# Fitting a nanobody to the helices and loops of a DUF6922 protein

How does a binder grip a surface that mixes oily side chains with charged ones? Nonpolar groups gain from being covered, while charges resist losing their water unless they find a partner. This site on a DUF6922 domain-containing protein from Chloroflexota presents both, spread over helices and loops.

Target sequence: MSPTANTAGEAAPPDDDLPLTPNGIPVSLRPCFQEYTLEKLDPERDAFTVIERTLARGNRRELRWLFARYGRERLAEWVRQAGWYLLPKRRFHLWRAYFDIHDYRRNPLGHGVWPY

Starting nanobody (VHH): QVKLEESGGGLVQAGRSLRLSCAASEHILGLPGVGWFRQAPGKERESVAVILGSVGVTSYADSVKGRFTISRDNAKKTLYLQMNSLKPEDTAVYYCAALVDWYKGLVSWGQGTQVTVSS

Computed backbone of the complex, before any changes:
Amino acid sequence: MSPTANTAGEAAPPDDDLPLTPNGIPVSLRPCFQEYTLEKLDPERDAFTVIERTLARGNRRELRWLFARYGRERLAEWVRQAGWYLLPKRRFHLWRAYFDIHDYRRNPLGHGVWPY
Amino acid sequence: QVKLEESGGGLVQAGRSLRLSCAASEHILGLPGVGWFRQAPGKERESVAVILGSVGVTSYADSVKGRFTISRDNAKKTLYLQMNSLKPEDTAVYYCAALVDWYKGLVSWGQGTQVTVSS
């Protein structure tokens, strides 16, 4: 236990113990990323895929981490732009309702994701 | 930085097939999108086929539906375009592209490979 960590710094201990890779990805997400070496995922470089897989299949602890890491606004925008065509239907409708999204992208060709 | 290198282009008779390959310097499964684009002489570059997200949703231009197939091999870091039933109208420089940062709009492009379809 870290007896003086809370008084020595601004380290914000999580309410839950959620082991992370050195790059800051929850180790428990490994089943959602079987095609990858989880330890090589970078939460900023690979944010699109981390958000995709965690919104699609993450549990409560992993979702709490996701919201803390990326923030509500970034996650809502991801759902608005990509969720309809990249998420399982039940998860998309859950997130659309949670974020109160009324207008979302339905064209799977790269419009809105491809800057061309 | 993701570097992309196309290969497999060439001169081919109409009705025949070609398979284009795109070797990537990094794995491509984690990118928001990868795809093939083409530019014919005197025309703007247009999308041909894309794979979106890690789930792998595909989309094709109407002019190539049913003839072209996009695929990826993540172990080989390679994107493919199988082009069947080629037509003279498919003559173009074909580019591999990767969307590497959706929020900043950063796209990596290959150098292109010429496909020429003779009648």

All structures here are computed, and every verdict rests on a prediction for the interface, not on a measured affinity. Residues are numbered sequentially along each chain, not by an antibody scheme. A script picks the mutations, and each candidate is built from and compared with the working design, the best so far.

## 1. What does G53S + V55W + S59M + W102F do?

Result: The candidate is expected to be a much weaker binder, and the starting nanobody remains the working design.

In CDR2, Gly53 lies close to the target's Phe48, Glu52 and Leu86, Val55 touches Leu86, and Ser59 meets Leu109. In CDR3, Trp102 rests against the target's Phe48, Gln81 and Val113. Enlarging the CDR2 side chains may crowd the interface, but the variant cannot be placed reliably and no single mutation can be blamed.

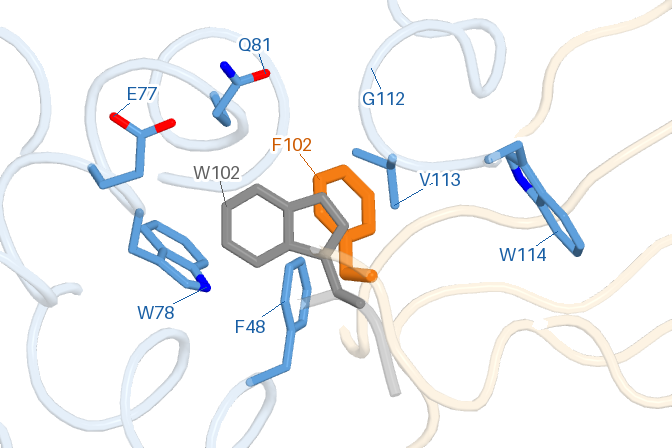
W102F laid onto the earlier pose near the target's Phe48, Gln81 and Val113, with the old side chain gray, the new one orange and target residues blue. The close-ups each come from a single predicted structure, whose polar contacts are dashed; the text counts only contacts that most of the models share.

## 2. How does G53A + S54Y + S59R + L99K fare?

Result: These mutations are predicted to impair binding severely and are dropped.

Ser54 in CDR2 hydrogen-bonds to the target's Glu52 and Arg53, while Leu99 in CDR3 lies against its Val113, Trp114 and Pro115. A bulky ring at the first position or a charge at the second could be disruptive, as could the other changes. Without a dependable model of the complex, the cause stays open.

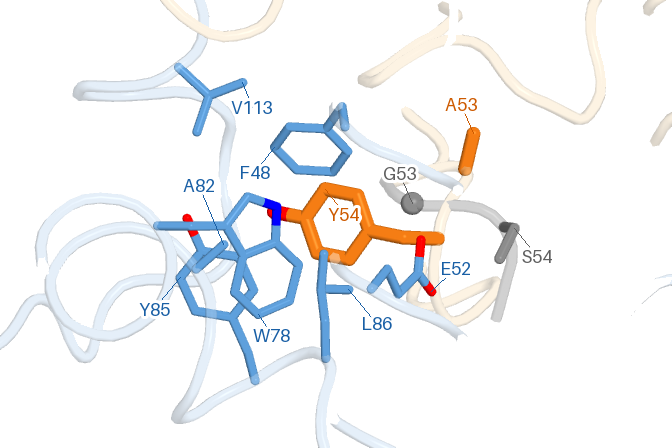
S54Y and G53A laid onto the earlier pose, near the target's Phe48, Glu52 and Leu86.

## 3. What happens with Y103L?

Result: Predicted binding is essentially unchanged, so Tyr103 stays.

This CDR3 tyrosine leans on the target's Arg74, and leucine does the same. Arginine has a hydrocarbon stretch beneath its charged tip, so a nonpolar partner may serve without being aromatic.

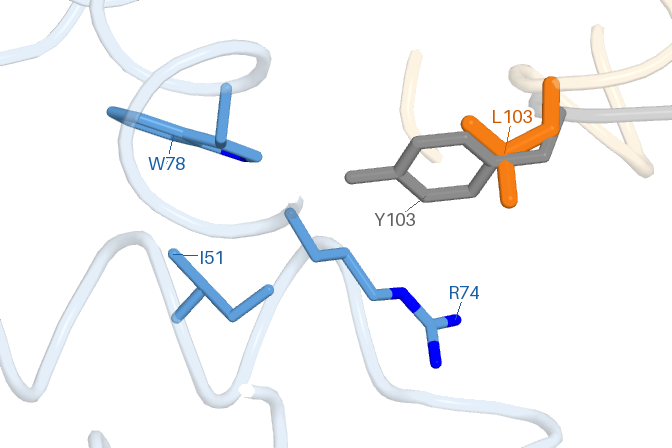
Y103L beside the target's Ile51, Arg74 and Trp78.

## 4. What is the effect of W102Y?

Result: The candidate is expected to bind about as well as the working design, which keeps Trp102.

Tyrosine preserves tryptophan's contacts with the target's Phe48, Gln81 and Val113, and adds hydrogen bonds to its Tyr85 and the Gln81 backbone. New hydrogen bonds often just replace bonds to water, which may explain the tie.

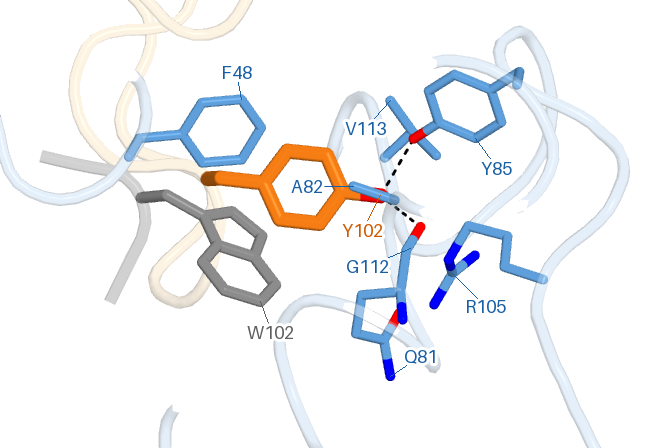
W102Y among the target's Phe48, Gln81, Tyr85 and Val113.

## 5. What does G30A + L52F + V100I + G105K do?

Result: This combination is predicted to improve binding and becomes the working design.

In CDR2, Leu52 touches the target's Tyr85 and Pro108, and phenylalanine extends that reach to Phe48, Ala82, Leu86 and Val113. In CDR3, Lys105 lies against the target's Pro115, which glycine only grazed, and hydrogen-bonds to its Gly112 backbone. Ala30 in CDR1 keeps a backbone hydrogen bond to the target's Thr49, while position 100 makes no lasting contact either way. The gain belongs to the set as a whole.

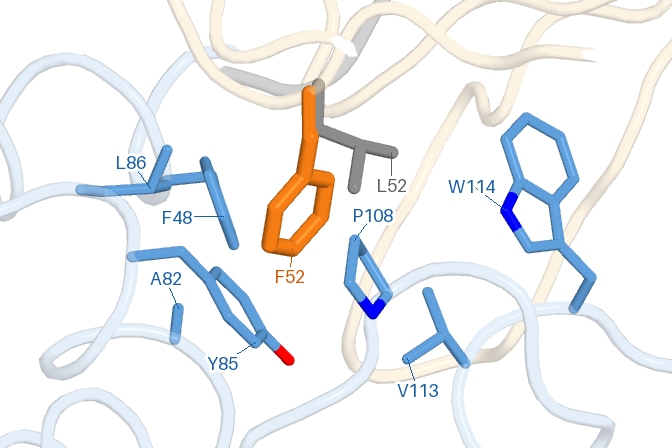
L52F among the target's Phe48, Tyr85, Leu86, Pro108 and Val113.

## 6. How does S54D fare?

Result: Little change in binding is predicted, and Ser54 is retained.

Aspartate trades serine's hydrogen bonds for a salt bridge with the target's Arg53 and a hydrogen bond to its Tyr36. It also brings negative charge near the target's Glu35 and Glu52, and the binder's Val55 loses its backbone bond to Glu52. The gains and costs plausibly cancel.

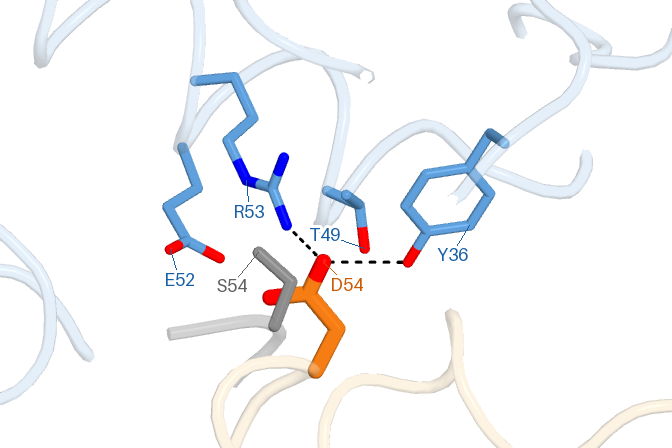
S54D near the target's Tyr36, Glu52 and Arg53.

## 7. What happens with G53V + S54W + V55N + L99M?

Result: A much weaker binder is expected, and the working design stands.

Valine and tryptophan add bulk where CDR2 approaches the target's Glu52, and asparagine puts a polar group where Val55 meets the target's Leu86. Methionine replaces a leucine that now touches only the target's Trp114. No trustworthy arrangement emerges, so crowding in CDR2 is only a suspicion.

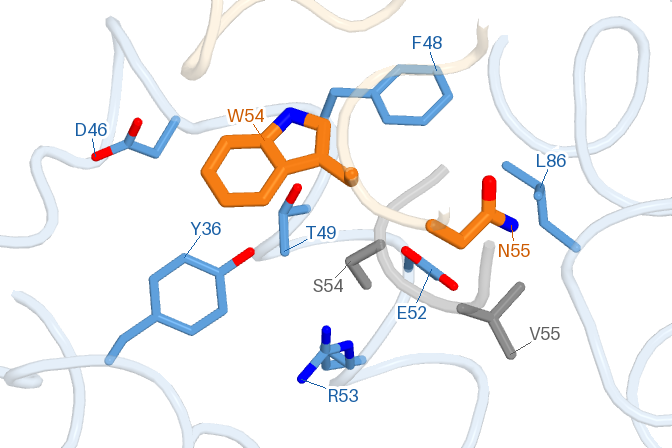
S54W and V55N with the target's Glu52, Arg53 and Leu86.

## 8. What is the effect of F52Y + V55I + L99F + K105H?

Result: Together they are predicted to impair binding, and the set is discarded.

Tyr52 hydrogen-bonds to the target's Pro108 backbone and reaches Trp114, but gives up Phe48, Ala82, Leu86 and Val113. His105 loses lysine's bond to the target's Gly112 and only brushes Pro115. Ile55 keeps valine's contacts, while Phe99 adds the target's Pro115. The losses may outweigh the gains, though this candidate cannot separate them.

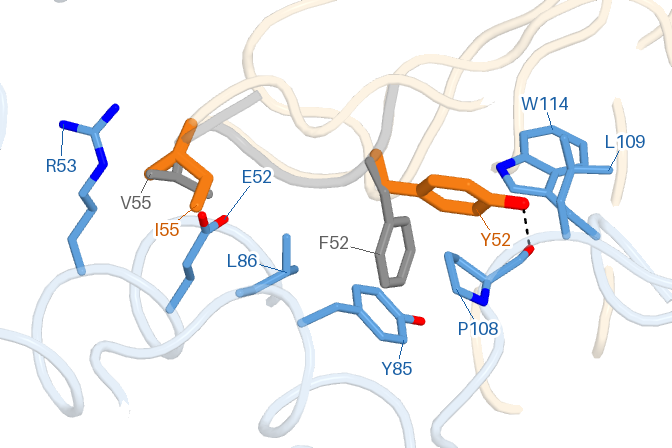
F52Y and V55I near the target's Glu52, Tyr85, Leu86 and Pro108.

## 9. What does L99F do?

Result: The candidate is expected to be a stronger binder, and Phe99 joins the working design.

Where leucine touches only the target's Trp114, phenylalanine spans Val113, Trp114 and Pro115. A broad ring probably covers this nonpolar loop better, even though the binder's Lys105 loses its bond to the target's Gly112. This suggests that the previous candidate's setback comes from its other mutations.

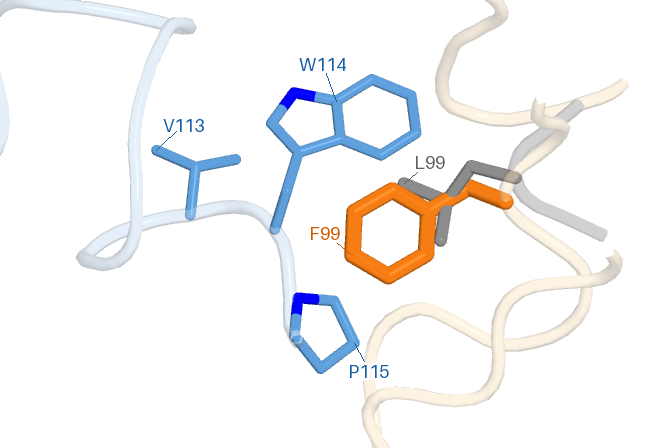
L99F against the target's Val113, Trp114 and Pro115.

## 10. How does Y103G fare?

Result: Glycine is predicted to impair binding sharply, so Tyr103 stays.

The contact with the target's Arg74 disappears. The binder's Val50 also loses the target's Pro108, and Val107 loses Trp114. Since leucine was tolerated earlier, the position seems to need a substantial side chain, perhaps partly because flexible glycine loosens CDR3.

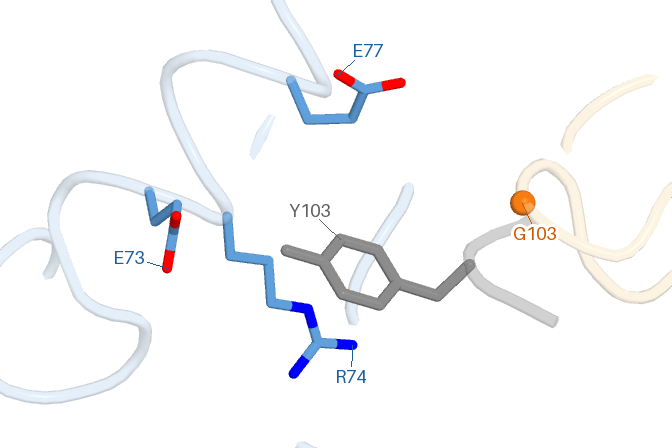
Y103G near the target's Glu73, Arg74 and Glu77.

## 11. What happens with P32V?

Result: This candidate is expected to be a weaker binder and is set aside.

Both proline and valine touch the target's Phe48 from CDR1. However, the binder's Ala30 loses its backbone bond to the target's Thr49, and Val50 slips off Pro108. Proline's ring restricts the backbone, so it may hold the loop in a useful shape.

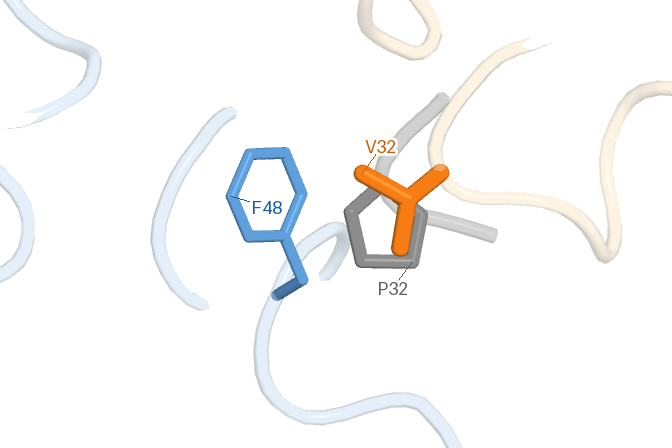
P32V beside the target's Phe48.

## 12. What is the effect of F52L?

Result: Predicted binding holds about level, and the working design keeps Phe52.

Leucine retains the target's Tyr85 and Pro108 and picks up Trp114, while releasing Phe48, Leu86 and Val113. Elsewhere, the binder's Ser47 and Lys105 gain hydrogen bonds to the target's backbone, and Tyr103 leaves Arg74. The ring appears dispensable here, a caution against crediting it for candidate 5.

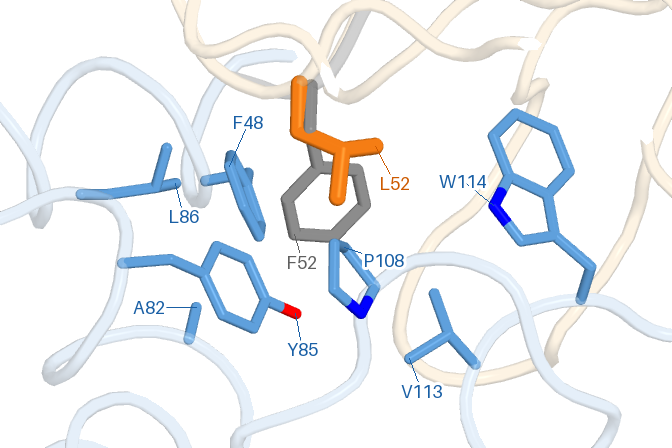
F52L among the target's Tyr85, Leu86, Pro108 and Trp114.

## 13. What does G35T do?

Result: Threonine is predicted to impair binding and is not kept.

The binder's Gly35, in CDR1, only skims the target's Trp114, and threonine makes no steady contact. The binder's Val50 and Ser59 lose the target's Pro108, and Phe52 loses Val113. The added side chain may nudge its neighbors out of position.

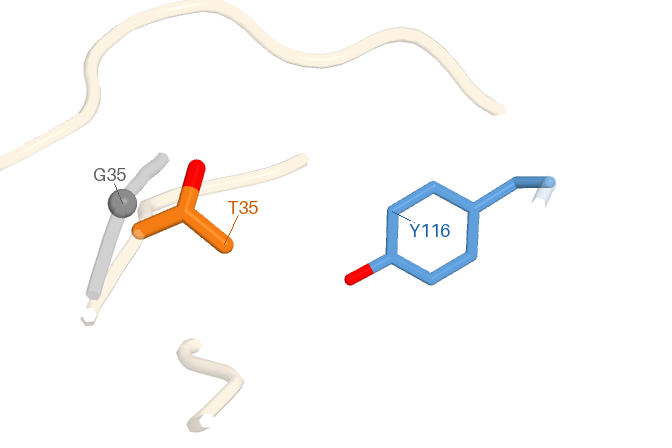
G35T shown with the target's Tyr116.

## 14. How does L29W + P32V + V34L + F99D fare?

Result: The candidate is expected to be a far weaker binder, leaving the working design as it is.

In CDR1, Trp29 abandons leucine's contacts with the target's Glu35 and Tyr36, Val32 still meets Phe48, and position 34 stays marginal. Asp99 hydrogen-bonds to the target's Tyr116 and keeps Trp114, but leaves Val113 and Pro115. CDR2 also loses its backbone bonds to the target's Glu52. P32V is unfavorable alone, and a charge beside the nonpolar loop may add to the cost.

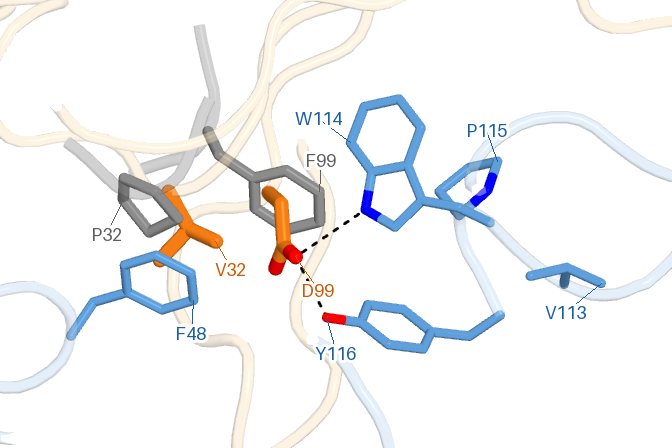
F99D and P32V with the target's Phe48, Val113, Trp114, Pro115 and Tyr116.

## 15. What happens with F99K?

Result: Lysine is predicted to impair binding, so Phe99 remains.

Like aspartate, lysine touches the target's Trp114 and Tyr116 but misses Val113 and Pro115. The binder's Trp102 gains contacts, while Phe37 and Val55 lose some. A flexible, charged chain seems a poor substitute for a flat ring against this loop.

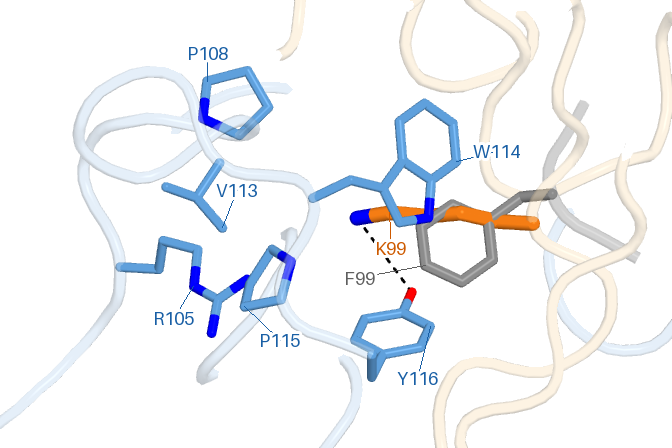
F99K near the target's Val113, Trp114, Pro115 and Tyr116.

## 16. What is the effect of L29D?

Result: No clear change in binding is expected, and Leu29 stays.

Aspartate gives up leucine's packing against the target's Glu35 and Tyr36 but keeps the backbone hydrogen bond to Tyr36. That bond, which Trp29 lacked, may matter more than the packing.

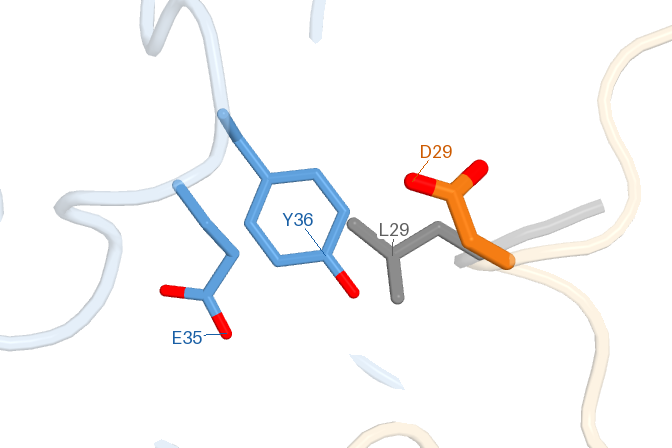
L29D beside the target's Glu35 and Tyr36.

## 17. What does V57D + S59R + F99Y + Y103D do?

Result: A large loss of binding is predicted, and none of these mutations is kept.

Charges replace Val57, which touches the target's Leu86, and Ser59, which meets its Pro108 and Leu109. Asp103 removes the ring beside the target's Arg74, and Tyr99 adds a hydroxyl by its Trp114 loop. Burying charge against nonpolar surface is a plausible cause, but the modelled complex is too uncertain to confirm it.

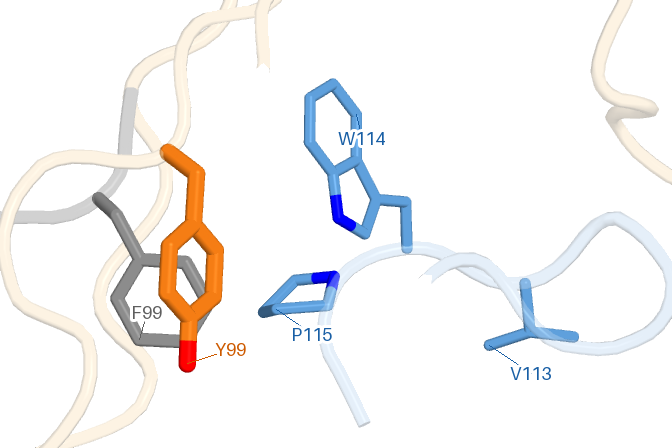
F99Y with the target's Val113, Trp114 and Pro115.

## 18. How does F52I fare?

Result: The candidate is expected to be a stronger binder and becomes the working design.

Isoleucine keeps the target's Tyr85, Leu86 and Pro108, and exchanges Phe48 and Val113 for Trp114. It reaches both Leu86 and Trp114, whereas phenylalanine, leucine and tyrosine each miss one. Its branched shape may simply fit this space better.

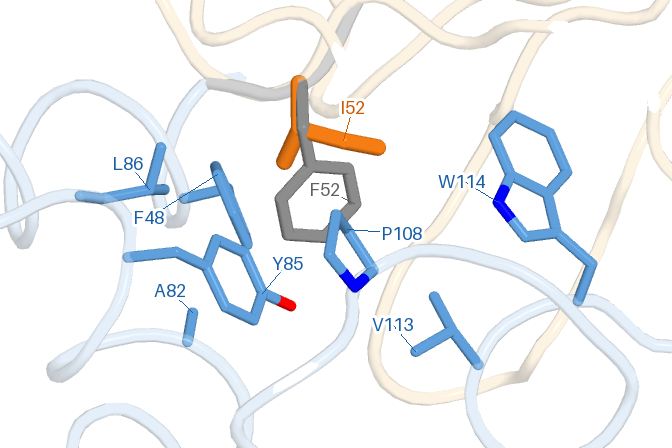
F52I among the target's Tyr85, Leu86, Pro108 and Trp114.

## What this target wants from a binder

The best design overall carries G30A + L52I + L99F + V100I + G105K and is expected to be a much stronger binder than the starting nanobody, with a confidently modelled interface.

Final sequence: QVKLEESGGGLVQAGRSLRLSCAASEHILALPGVGWFRQAPGKERESVAVIIGSVGVTSYADSVKGRFTISRDNAKKTLYLQMNSLKPEDTAVYYCAAFIDWYKKLVSWGQGTQVTVSS

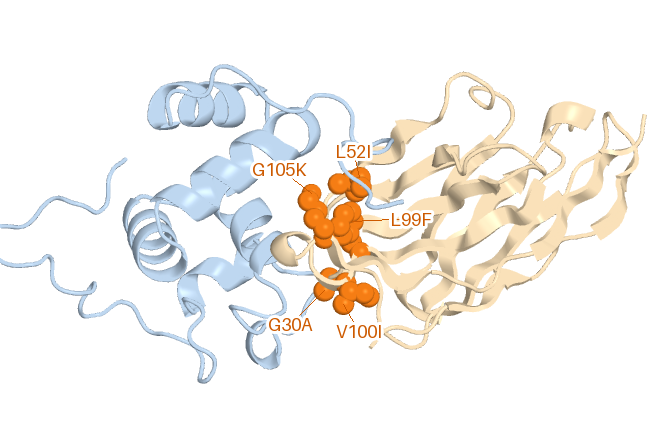
The whole final complex, with the target pale blue, the binder pale orange and side chains that differ from the start as orange spheres.

The predictions favor well-fitted nonpolar side chains at the core: isoleucine at binder position 52, between the target's Tyr85, Leu86, Pro108 and Trp114, and phenylalanine at 99, across its Val113, Trp114 and Pro115. The binder's Val50, Val57 and Val107 extend this cover, while framework Phe37, Arg45 and Trp109 meet the target's Tyr116.

Binder position 102 accepts tryptophan or tyrosine, and 103 accepts tyrosine or leucine. Serine or aspartate suits 54, facing the target's Glu52 and Arg53. In CDR1, the predictions favor keeping Pro32, Gly35 and the backbone hydrogen bonds from positions 29 and 30.

They disfavor lysine at 99 and especially glycine at 103. Adding bulk at 53 or charge at 57 and 59 also looks risky, although those mutations appear only in combinations.